# Side-chain swaps in a nanobody against a Halomonas PAS domain-containing protein

Target, a PAS domain-containing protein from Halomonas sp.: MSIGPVELAHFWDLSPTGHAVVDEHGILLAANRTLANWMEEPPAALIGSPASELFTPTSRVLYLGLLAYRLAVGSRAEEIHLELAIPGGIPMPVLCSGRRIRYQGAHLVLLTLQEFSRKHAFEKEILEARQASEQHLKQREAR

Starting nanobody, numbered sequentially along the chain: QVQLQESGGGLVQPGGSLRLSCAASGTTEIILVMGWYRQAPGKERELVASINSYGRTLYAESVEGRFTISRDNVKNTLYLQMNSLKPEDTAMYYCRDFVRNSWGQGTQVTVSS

All structures and binding effects were predicted from computer models of the interface, not measured.

## 1. Tyrosine 54 to valine

The nanobody's Tyr54, in CDR2, lay against target Pro42, Ala44 and Ala45. Swapping it for valine sharply reduced predicted binding, so the starting design remained the parent sequence. No reliable complex emerged, perhaps because valine could not cover these small nonpolar residues as a broad ring did.

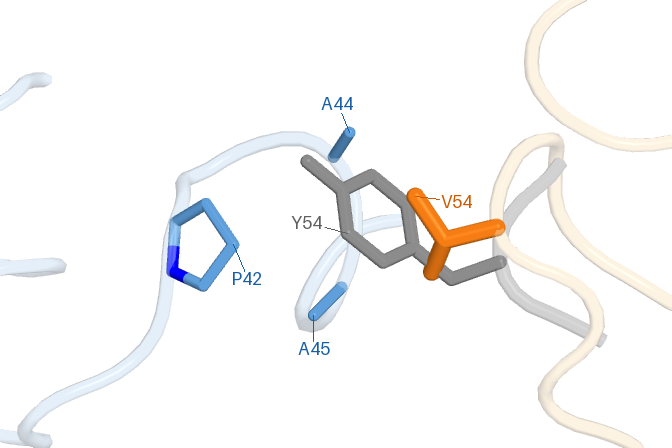
Tyrosine 54 to valine (old side chain gray, new orange), with target Pro42, Ala44 and Ala45 in blue. Throughout, dashed lines are the polar contacts of just the one model drawn; some don't hold up in repeat predictions, and the text doesn't count them.

## 2. Arginine 56 to asparagine

Arg56 in CDR2 donated hydrogen bonds to target Ser49 and the backbone of Ala45. The asparagine design scored far below the parent sequence and was dropped. Its placement was uncertain; asparagine can also donate hydrogen bonds, but probably lacked the reach.

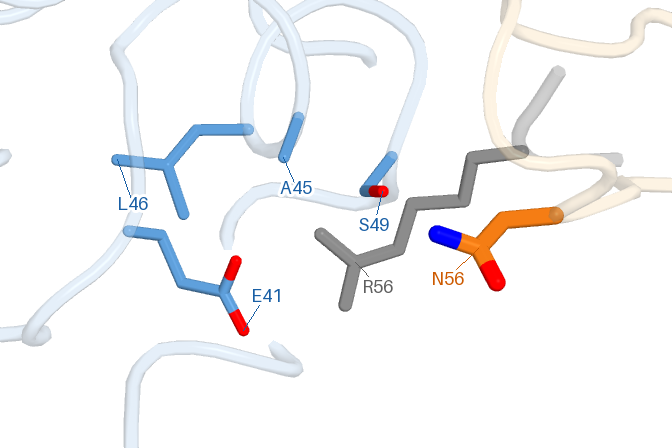
Arginine 56 to asparagine, near target Ala45 and Ser49.

## 3. Serine 53 to glycine

The nanobody's Ser53, in CDR2, only grazed target Ala44. Glycine was predicted to be strongly deleterious and was not kept. The model found no dependable binding position, which so slight a contact does not explain.

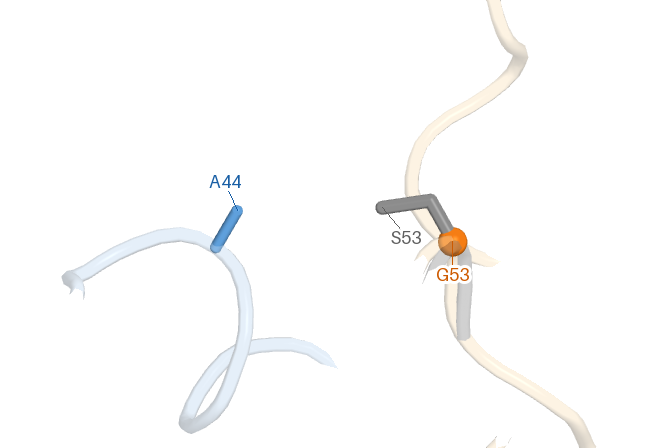
Serine 53 to glycine, overlaid on the parent complex beside target Ala44.

## 4. Leucine 32 to phenylalanine

Leu32 in CDR1 made marginal contact with target Ile47. With phenylalanine, the modelled interaction became much weaker, and the parent sequence stood. The complex could not be placed reliably; the rigid ring may have needed more room than the site offered.

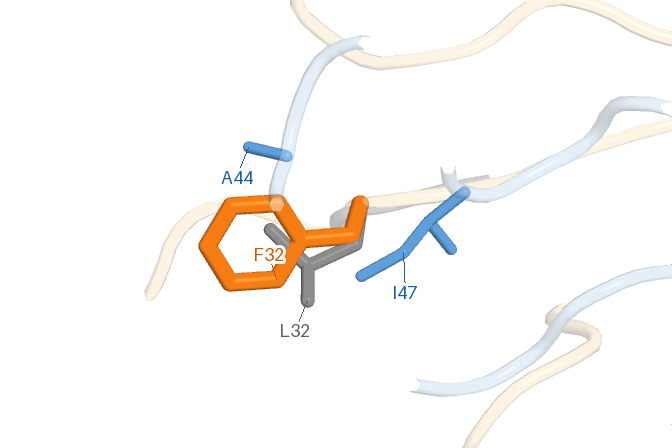
Leucine 32 to phenylalanine, overlaid on the parent complex by target Ala44 and Ile47.

## 5. Valine 33 to leucine

Val33 in CDR1 rested on Ile47 and Gly48 in a target loop. Leucine greatly reduced predicted binding and was discarded. No convincing arrangement was found. Glycine lets a partner approach the backbone closely, so even one extra carbon may have spoiled the fit.

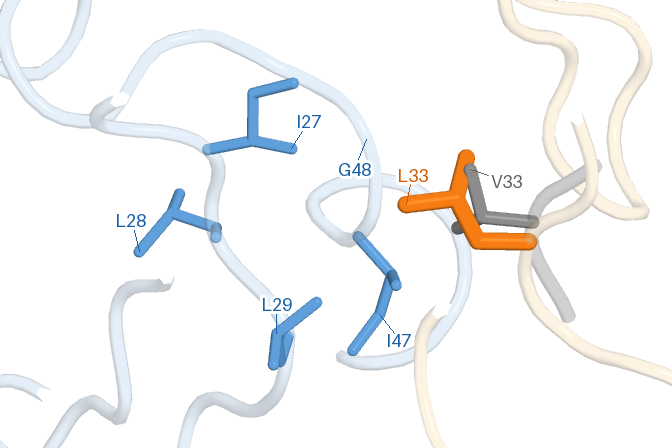
Valine 33 to leucine, near target Ile47 and Gly48.

## 6. Arginine 56 to serine

Serine replaced the nanobody arginine that bonded to target Ala45 and Ser49. This design fell far below the parent sequence in predicted binding and was set aside. The complex was poorly defined, consistent with a need for arginine's length or charge that small polar groups could not meet.

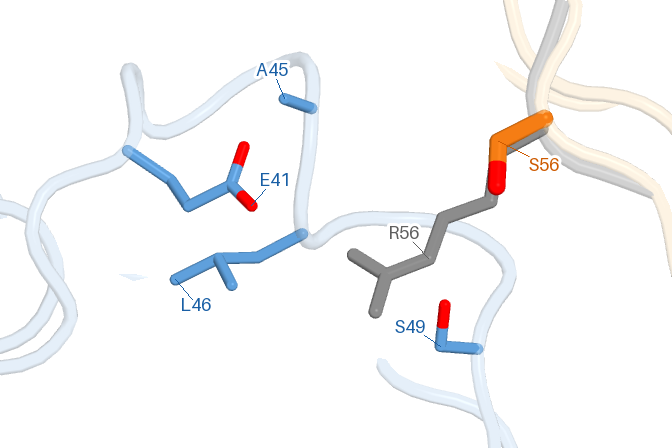
Arginine 56 to serine, overlaid on the parent complex near target Ala45 and Ser49.

## 7. Serine 53 to aspartate

This swap placed a negative charge where the nanobody's Ser53 brushed target Ala44. The modelled interaction weakened markedly, and serine stayed. No trustworthy complex resulted. Since glycine also fared badly, charge alone was an unlikely explanation for this position's sensitivity.

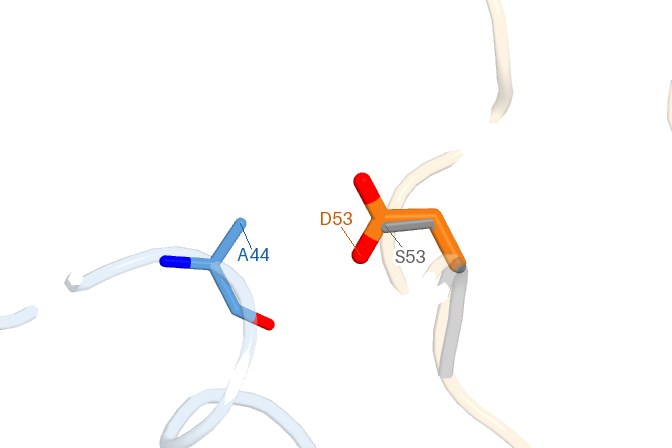
Serine 53 to aspartate, overlaid on the parent complex beside target Ala44.

## 8. Asparagine 52 to alanine

Asn52 in CDR2 hydrogen-bonded to the target backbone at Ala45 and Ile47. Alanine was predicted to be highly deleterious and was rejected. The binding position became uncertain, plausibly because a methyl group cannot form the bonds that held CDR2 against this stretch.

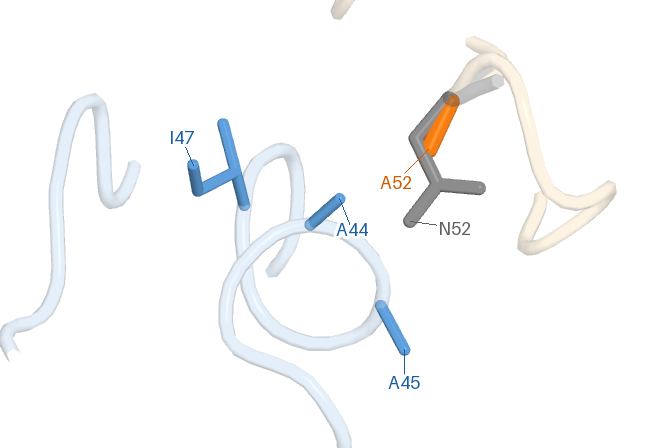
Asparagine 52 to alanine, overlaid on the parent complex near target Ala45 and Ile47.

## 9. Serine 53 to arginine

A long, positive side chain replaced the nanobody's Ser53 at its light contact with target Ala44. Predicted binding was severely reduced, leaving the parent sequence in place. The model gave no reliable complex. Removing the side chain and adding either charge had all been costly, suggesting that serine helped shape CDR2, although the contacts did not show this.

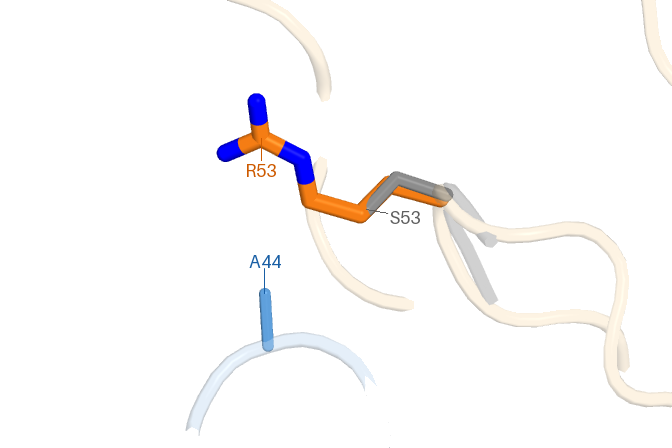
Serine 53 to arginine, overlaid on the parent complex beside target Ala44.

## 10. Asparagine 52 to arginine

Arginine took the place of the nanobody's Asn52, partner to the backbone of target Ala45 and Ile47. The design scored far below the parent sequence and went no further. Its placement was unresolved. Together with the alanine result, this suggested that the site required hydrogen bonding from a compact side chain.

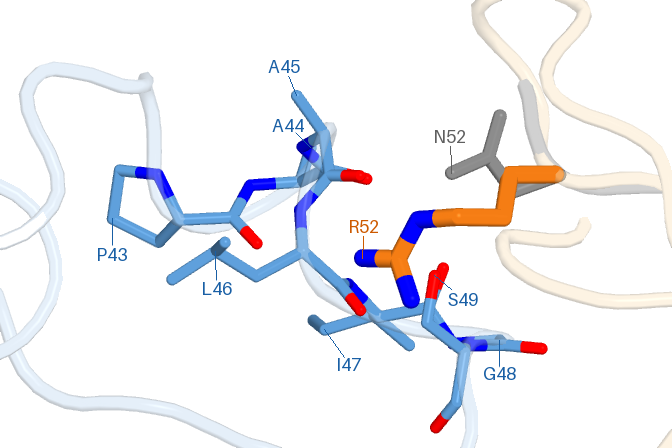
Asparagine 52 to arginine, overlaid on the parent complex along target Pro43 to Ser49.

## 11. Leucine 58 to aspartate

Leu58 in CDR2 sat against Pro50 in a target loop. Aspartate made the modelled interaction far weaker and was not retained. No dependable complex was obtained; a carboxylate is costly to strip of water and was probably a poor partner for proline's nonpolar ring.

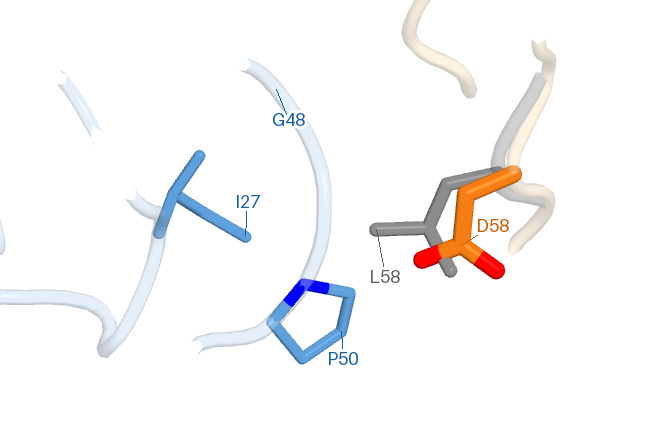
Leucine 58 to aspartate, overlaid on the parent complex near target Ile27 and Pro50.

## 12. Tyrosine 54 to arginine

Arginine replaced the nanobody ring covering target Pro42, Ala44 and Ala45. The swap was predicted to be very deleterious, and tyrosine was kept. The model could not settle on a complex. Neither small, nonpolar valine nor long, charged arginine had sufficed, pointing to a preference for a flat aromatic face.

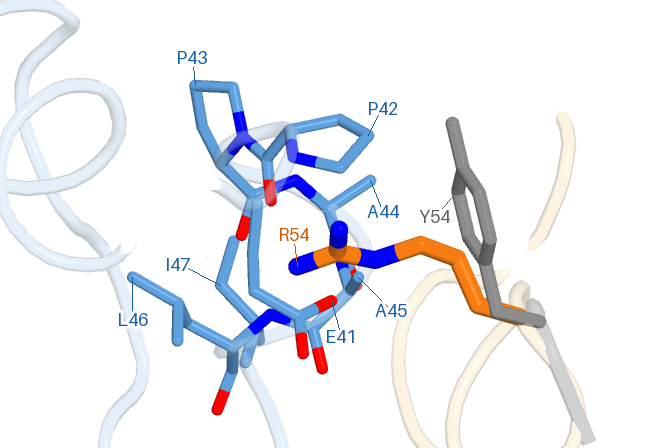
Tyrosine 54 to arginine, overlaid on the parent complex near target Pro42, Ala44 and Ala45.

## 13. Asparagine 101 to leucine

Asn101 in CDR3 scarcely reached target Ala106. Leucine improved predicted binding, and this design became the parent sequence. Leu101 lay against Tyr103 on a target strand, where a nonpolar side chain likely suited the aromatic ring better than an amide did.

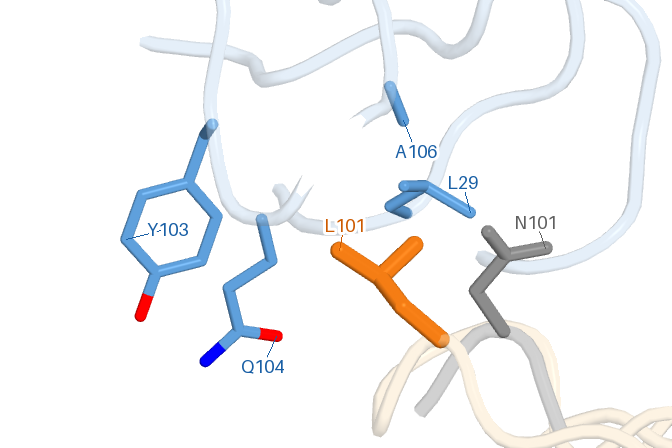
Asparagine 101 to leucine, near target Tyr103 and Ala106.

## 14. Leucine 101 to phenylalanine

The nanobody's Leu101, in contact with target Tyr103, was swapped for phenylalanine. The modelled interaction became much stronger, making this the new parent sequence. Phe101 met target Leu29, Tyr103 and Leu108, apparently filling a hydrophobic patch that leucine had only partly covered.

Elsewhere, the nanobody's framework Leu47 gained contact with target His25. Nanobody Arg96 lost its salt bridge to target Asp23, and nanobody Phe98 left target Ile27. The new packing seemed to outweigh these losses.

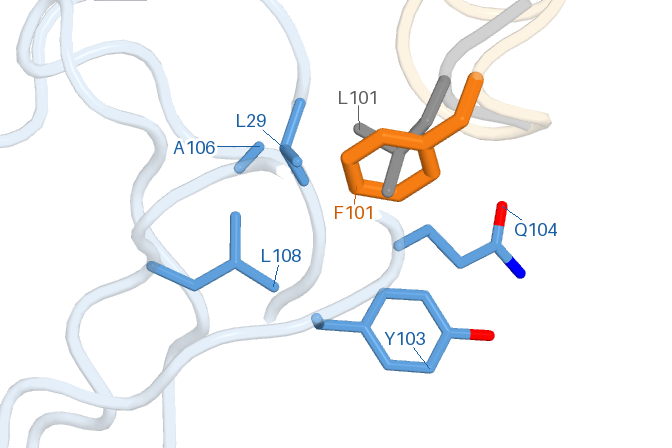
Leucine 101 to phenylalanine, near target Leu29, Tyr103 and Leu108.

## 15. Arginine 56 to isoleucine

In the current parent sequence, the nanobody's Arg56 formed a salt bridge with Glu53 on a target helix. Isoleucine reduced predicted binding drastically and was dropped. No reliable complex remained. Like asparagine and serine, it lacked the reach and positive charge that probably let arginine engage polar partners here.

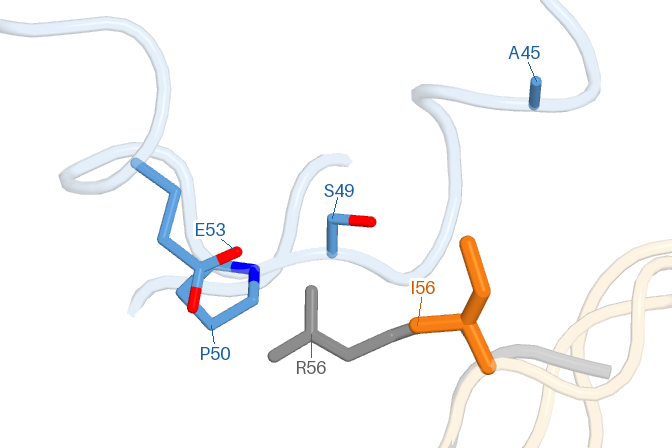
Arginine 56 to isoleucine, overlaid on the parent complex near target Ser49 and Glu53.

## 16. Phenylalanine 101 to isoleucine

The nanobody's Phe101 spanned target Leu29, Tyr103 and Leu108. With isoleucine the design scored far below the parent sequence, so phenylalanine stayed. Ile101 kept only the Tyr103 contact. Nanobody Arg96 and Phe98 returned to target Asp23 and Ile27, respectively, while nanobody Leu47 left target His25. This reversal suggested that the larger ring underlay both the broader packing and the rearrangement.

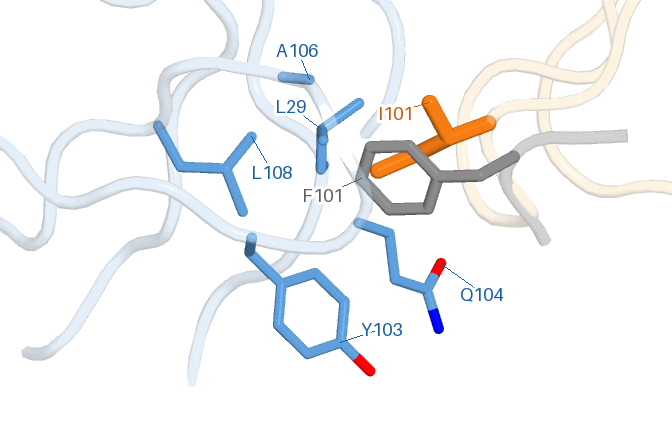
Phenylalanine 101 to isoleucine, near target Leu29, Tyr103 and Leu108.

## Final design and the target's preferences

Design 14 was the best overall. It differed from the start only by asparagine 101 to phenylalanine, had far stronger predicted binding, and gave a confidently modelled interface.

Final sequence: QVQLQESGGGLVQPGGSLRLSCAASGTTEIILVMGWYRQAPGKERELVASINSYGRTLYAESVEGRFTISRDNVKNTLYLQMNSLKPEDTAMYYCRDFVRFSWGQGTQVTVSS

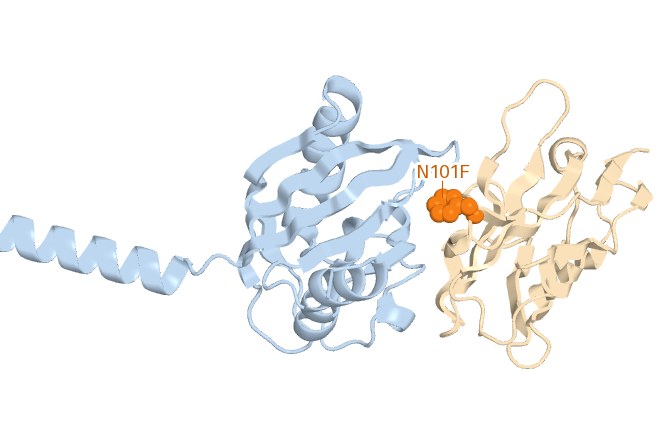
The final complex, with the target pale blue, the nanobody pale orange and the changed side chain, Phe101, as orange spheres.

The predictions favored a large aromatic side chain at nanobody position 101, covering target Leu29, Tyr103 and Leu108. Nearby, nanobody Phe98 also lay on target Leu29, and framework Tyr37 and Leu47 met target His25, with Tyr37 adding a hydrogen bond. These three nanobody positions were not varied.

In CDR2, the predictions favored compact Asn52 bonding to the target backbone at Ala45 and Ile47, and aromatic Tyr54 over target Pro42, Ala44 and Ala45. They also favored long, positive Arg56 near target Glu53, nonpolar Leu58 on target Ile27 and Pro50, and the nanobody's Ser53 despite its minimal contact. In CDR1, modestly sized, nonpolar Leu32 and Val33 suited the target loop around Ile47.

On these predictions, the changes to avoid were extra bulk at nanobody positions 32 and 33, negative charge at 58, loss of the ring at 54 or 101, and any of the tested replacements at 52, 53 and 56.